The target is an anti-sigma factor antagonist from Bacteroidota.

Target sequence: MTETDRPMFDLAVSNGPNWKVFHLKGRLMDQQQADRLMGTLDNELTGDHNTVVLDMGELQYMNSTGLNILINVLTKTRNAGGDTLIAAVSHSVRQLFVVTKLDTVFTITPTVDEAVAKLSA

Starting nanobody, numbered sequentially like the target: QVQLVESGGGLVQAGDSLRLSCAASGLTLSDAAMGWFRQAPGREREFVASIVALLGASYGTDSVKGRFAISRDNAKNTMYLQMNSLKPEDTAVYYCAAFELGEVDDFNTYWGQGTQVTVSS

All structures here, and all verdicts on binding, are computed rather than measured.

Do p.Gly56Phe and p.Ser58Ile in CDR2, with p.Phe99Trp in CDR3, make a better binder than the starting design?

Result: Yes, a far better one is predicted. Binder positions 56 and 58 previously had no steady contact. Now Phe56 meets the target's Ile71, Leu102 and Val105, and Ile58 its Lys101, Leu102 and Val105. Trp99 adds target Leu96 and Thr100 to the Val99 that phenylalanine reached. Burying more nonpolar surface probably helps, though the mutations share the credit. All are carried forward.

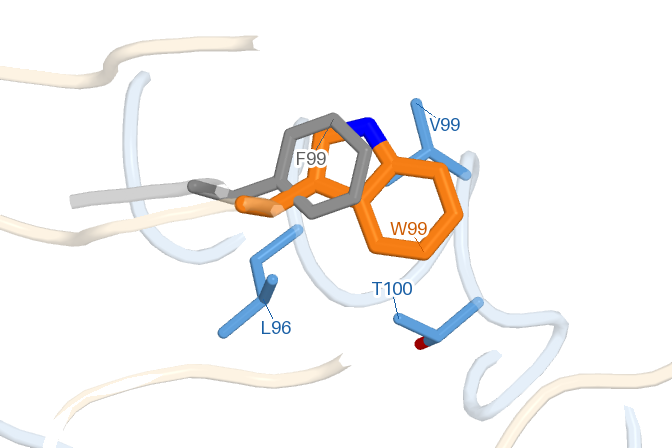
The p.Phe99Trp site with target Leu96, Val99 and Thr100, showing the old side chain in gray, the new in orange and target residues in blue. Dashes in these pictures mark polar contacts in a single prediction; the description keeps to bonds found in a majority of the models.

Does p.Phe56Ile in CDR2 weaken binding?

Result: Yes, it is predicted to. Isoleucine keeps the target's Ile71 but loses Leu102 and Val105, suggesting that this patch needs the ring's reach as well as its hydrophobicity. Phe56 stays.

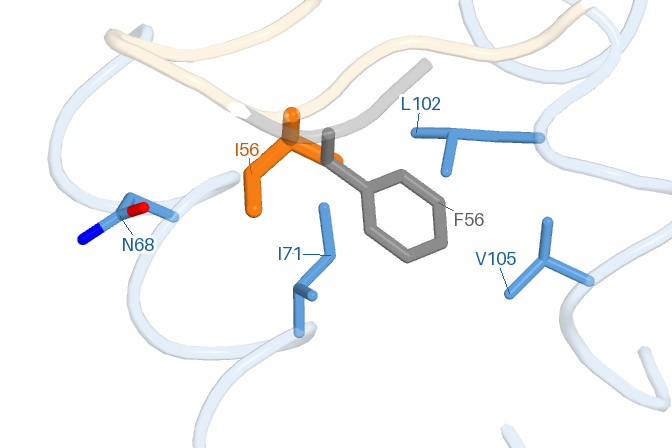
The p.Phe56Ile site with target Ile71, Leu102 and Val105.

Is p.Leu101Gly in CDR3 a gain-of-affinity mutation?

Result: No, it reduces predicted affinity. Leucine rests against the target's Met62, Ser92, Val93 and Leu96, whereas glycine only grazes Tyr61, Met62 and Asn63. New backbone hydrogen bonds from the loop to target Gln60 and Met62 apparently cannot replace the lost side chain. Leu101 stays.

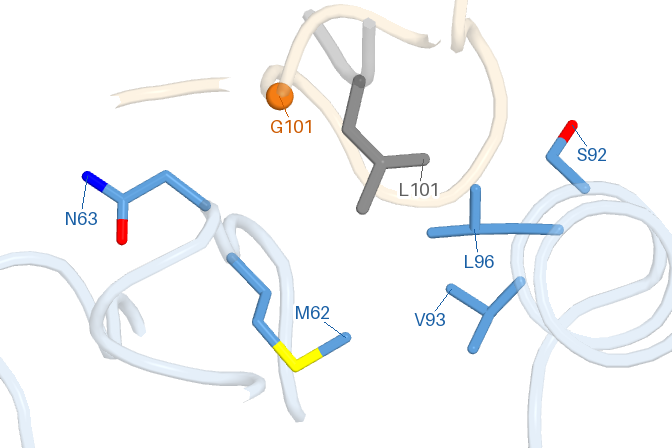
The p.Leu101Gly site with target Met62, Ser92, Val93 and Leu96.

How does p.Ala33Pro in CDR1 change affinity for the target?

Result: It raises predicted affinity. Alanine only brushes the target's Leu96 and Thr100, while proline settles against Leu96. Its nonpolar ring may fill the gap and stiffen the loop, outweighing a lost hydrogen bond from binder Ser30 to target Ser64. Pro33 is carried forward.

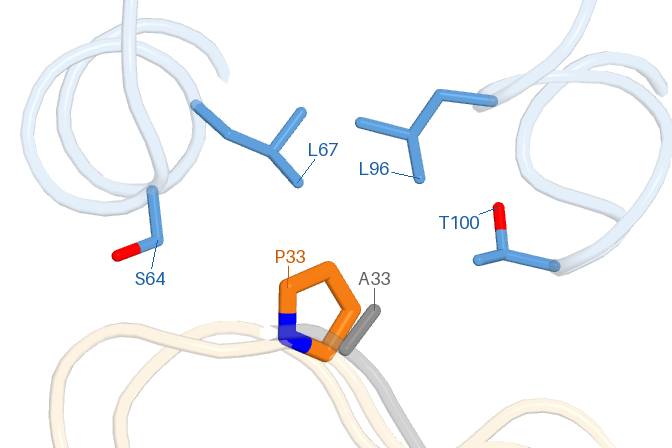
The p.Ala33Pro site with target Leu96 and Thr100.

With p.Val52Leu in CDR2 and p.Gly102Glu and p.Phe107Leu in CDR3, is the binder tighter or looser than the best design so far?

Result: Looser, by prediction. Leu52 keeps the target's Ile71 and Leu102 but loses Leu67 and Thr100. Leu107 keeps target Gln95 and Leu96 but loses Ser92 and Val99. Glu102 forms a salt bridge with target Arg6, where glycine merely skimmed Tyr61. Poorer packing may outweigh that gain, but no single mutation can be blamed. None is kept.

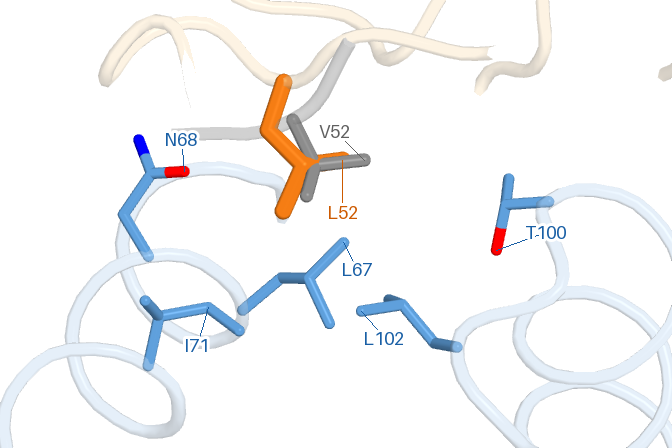
The p.Val52Leu site with target Leu67, Ile71, Thr100 and Leu102.

Does p.Ala53Gly in CDR2 improve on the best design so far?

Result: No, they are predicted to be on par. Alanine touches the target's Asn68 and Ile71, while glycine makes a backbone hydrogen bond to Asn68, perhaps an even trade. Ala53 stays.

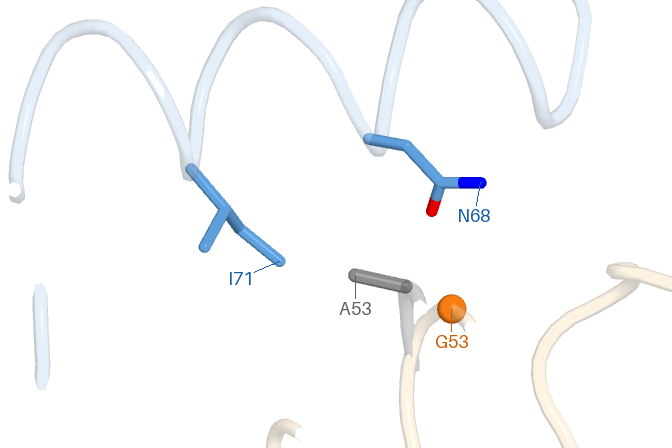
The p.Ala53Gly site with target Asn68 and Ile71.

Does p.Ala53Tyr, at the same position, weaken binding?

Result: Yes, modelled binding weakens. Tyrosine lies against the target's Asn68 and bonds to it through the backbone, but loses alanine's contact with Ile71. Glycine loses that too without penalty, so bulk is the likelier problem. Ala53 stays.

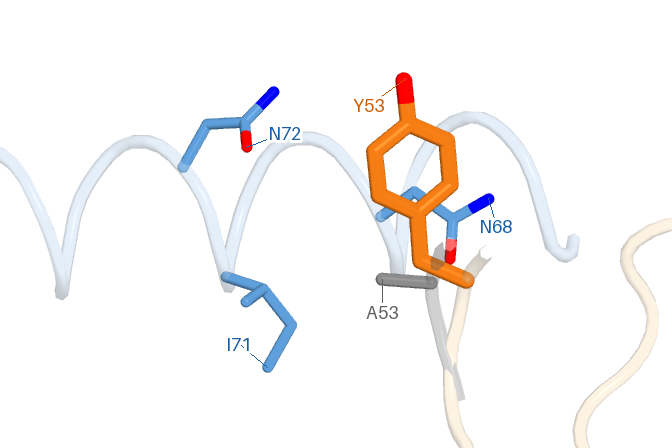
The p.Ala53Tyr site with target Asn68, Ile71 and Asn72.

Is p.Ile58Tyr in CDR2 a gain-of-affinity mutation?

Result: No, predicted affinity falls sharply. Of isoleucine's target partners, tyrosine retains Lys101 but loses Leu102 and Val105. A long, flat ring with a polar tip seems a poor fit for this nonpolar spot. Ile58 stays.

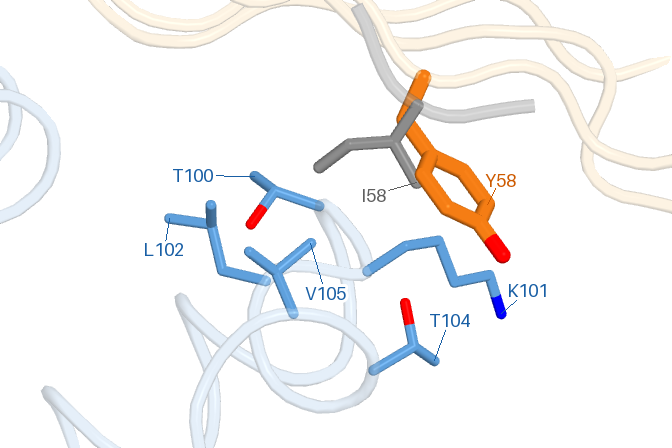
The p.Ile58Tyr site with target Lys101, Leu102 and Val105.

How does p.Gly102Ser in CDR3 change affinity?

Result: It is expected to leave it about unchanged. Glycine skims the target's Tyr61, and serine is similarly faint against Arg6, Met29 and Met62. A small side chain here seems to contribute little. Gly102 stays.

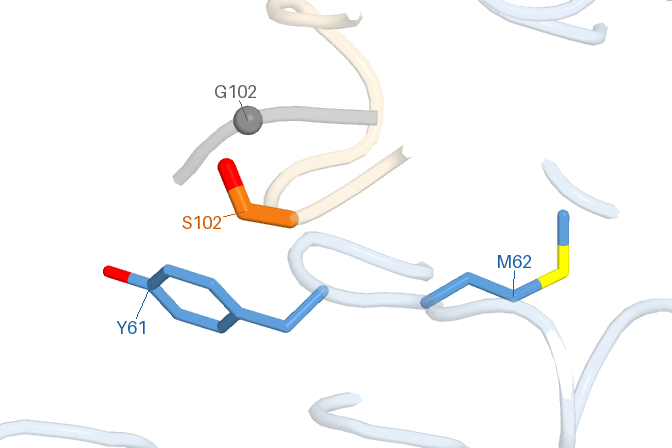
The p.Gly102Ser site with target Tyr61 and Met62.

Is the design with p.Leu101Phe in CDR3 a tighter or a looser binder?

Result: Tighter, in the prediction. Phenylalanine keeps the target's Met62 and Leu96 and exchanges Ser92 and Val93 for Asn63 and Leu67. Binder residues 102, 103 and 104 gain backbone hydrogen bonds to target Met62, Ser92 and Gln60, respectively. The glycine design also bonded to Met62 and Gln60, so the ring's filling of a hydrophobic space probably matters more. Phe101 is carried forward.

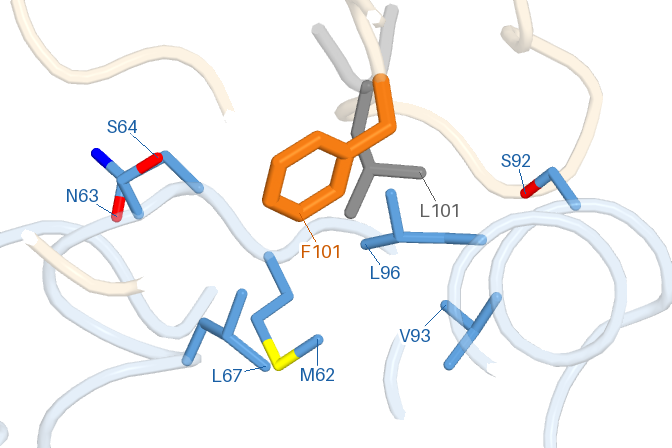
The p.Leu101Phe site with target Met62, Asn63, Leu67 and Leu96.

Do p.Pro33Asp in CDR1, p.Ile58Leu in CDR2 and p.Gly102Asn in CDR3 together make a better binder?

Result: No, a much poorer one is predicted. Asp33 trades contact with the target's Leu96 for a hydrogen bond to Ser64. Leu58 keeps isoleucine's partners. Asn102 loses the backbone bond to target Met62, and binder Glu103 loses its salt bridge to target Arg27. A charge near Leu96 or a disturbed CDR3 could be responsible, but the effects cannot be separated. None is kept.

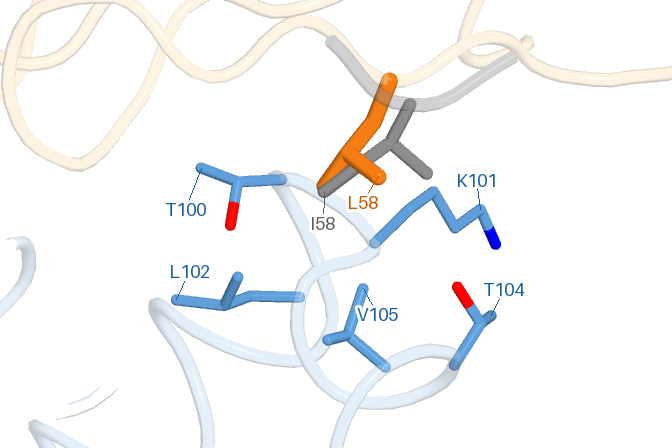
The p.Ile58Leu site with target Lys101, Leu102 and Val105.

Does combining p.Phe56Thr in CDR2 with p.Trp99Ile and p.Asn108Gln in CDR3 weaken binding?

Result: Yes, predicted binding drops steeply. Thr56 holds only the target's Ile71, losing Leu102 and Val105, and Ile99 holds only its Val99, losing Leu96 and Thr100. Binder position 108 has no steady contact either way. Removing the aromatic rings is the probable cause, and the design is set aside.

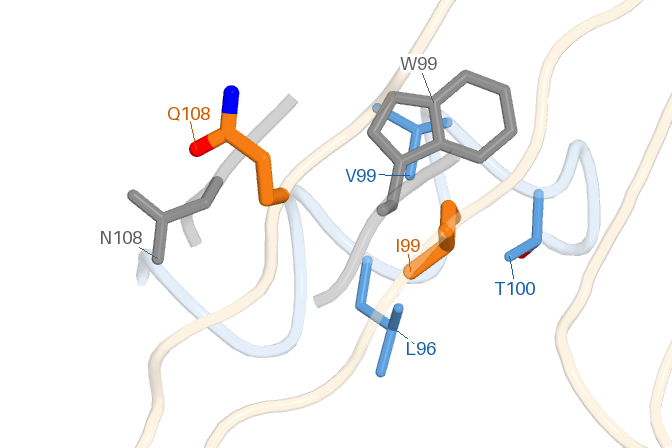
The design containing p.Trp99Ile and p.Asn108Gln, with target Leu96, Val99 and Thr100.

Do p.Pro33Val in CDR1 and p.Trp99Leu and p.Glu103Asp in CDR3 bring a gain in affinity?

Result: No, computed affinity is far lower. Val33 shifts from the target's Leu96 to Thr100, while Leu99 keeps target Leu96 and Val99 but loses Thr100. Asp103 has only a backbone hydrogen bond to target Arg27 in place of the salt bridge. The smaller residue at 99 is a suspect, though it is not isolated here. None is kept.

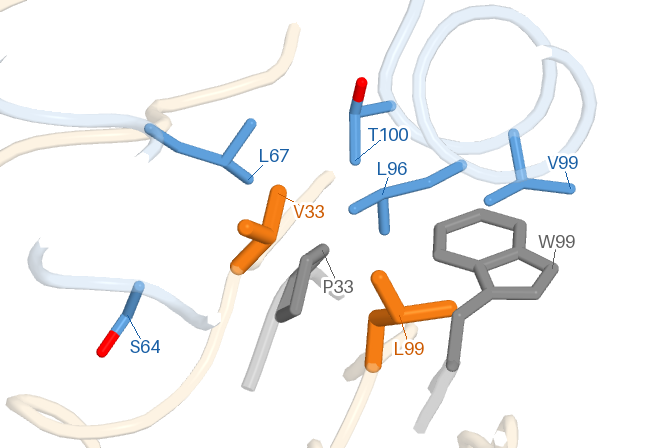
The p.Trp99Leu and p.Pro33Val sites with target Leu96, Val99 and Thr100.

How does p.Trp99Ile alone change affinity?

Result: It greatly lowers predicted affinity. Isoleucine again reaches only the target's Val99, and binder framework residues Phe47 and Ser50 no longer press against target Thr100. The broad indole ring appears both to cover this helix and to seat its neighbours. This mutation could by itself account for the earlier combined design's large drop. Trp99 stays.

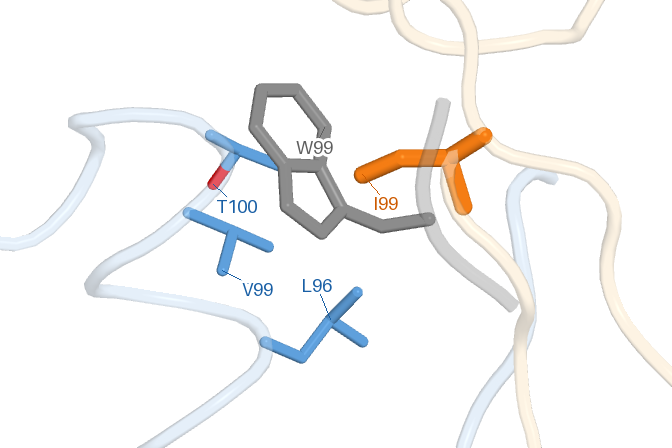
The p.Trp99Ile site with target Leu96, Val99 and Thr100.

Does p.Glu103Asp alone give a tighter or a looser binder?

Result: Neither; predicted affinity roughly matches the best design so far. Aspartate loses contact with the target's Tyr61 and the backbone bond to Ser92, but here keeps the salt bridge to Arg27. Charge may matter more than length. Glu103 stays.

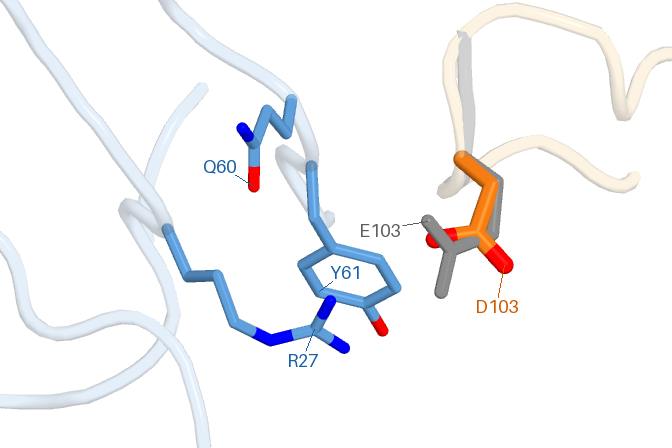
The p.Glu103Asp site with target Arg27 and Tyr61.

Does p.Phe107Gln in CDR3 make a better binder?

Result: No, it is predicted to be far poorer. Phenylalanine spans the target's Ser92, Gln95, Leu96 and Val99, whereas glutamine reaches only Leu96. The loop's backbone bonds to target Ser92 also disappear. A flexible polar side chain probably cannot cover this helix face as the ring does. Phe107 stays.

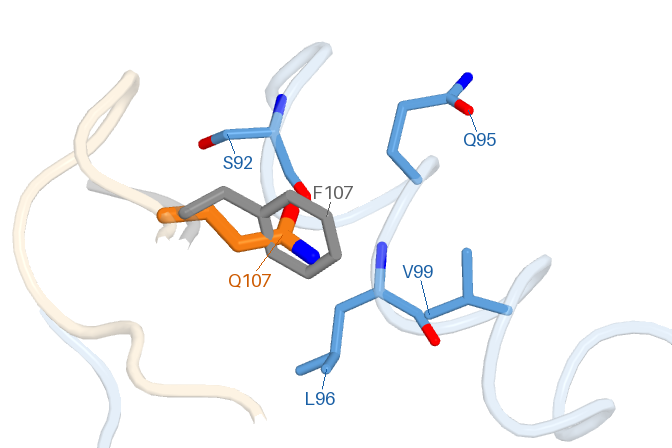
The p.Phe107Gln site with target Ser92, Gln95, Leu96 and Val99.

The best design overall carries p.Ala33Pro, p.Gly56Phe, p.Ser58Ile, p.Phe99Trp and p.Leu101Phe. It has a confidently modelled interface and is predicted to bind far better than the starting nanobody.

Final sequence: QVQLVESGGGLVQAGDSLRLSCAASGLTLSDAPMGWFRQAPGREREFVASIVALLFAIYGTDSVKGRFAISRDNAKNTMYLQMNSLKPEDTAVYYCAAWEFGEVDDFNTYWGQGTQVTVSS

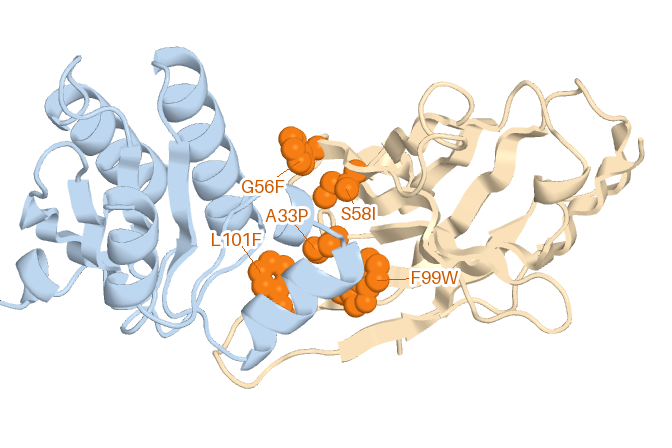
The whole final complex, with the target pale blue, the binder pale orange and side chains that differ from the start as orange spheres.

The predictions favor a binder that covers this target's hydrophobic helix faces with well-fitted nonpolar side chains. Around target Leu96, they favor binder Trp99 and Phe107, which also reach target Val99, along with Phe101 toward target Met62 and Leu67, and a compact Pro33. Over target Leu102 and Val105, they favor an aromatic Phe56 beside an aliphatic Ile58.

Nearer the edges, the predictions accept alanine or glycine at binder position 53, glycine or serine at 102, and either acid at 103 facing target Arg27. They disfavor smaller side chains at 56, 99 and 101, glutamine at 107, and tyrosine at 53 or 58. In these designs, new polar contacts generally do not make up for lost packing in the hydrophobic core.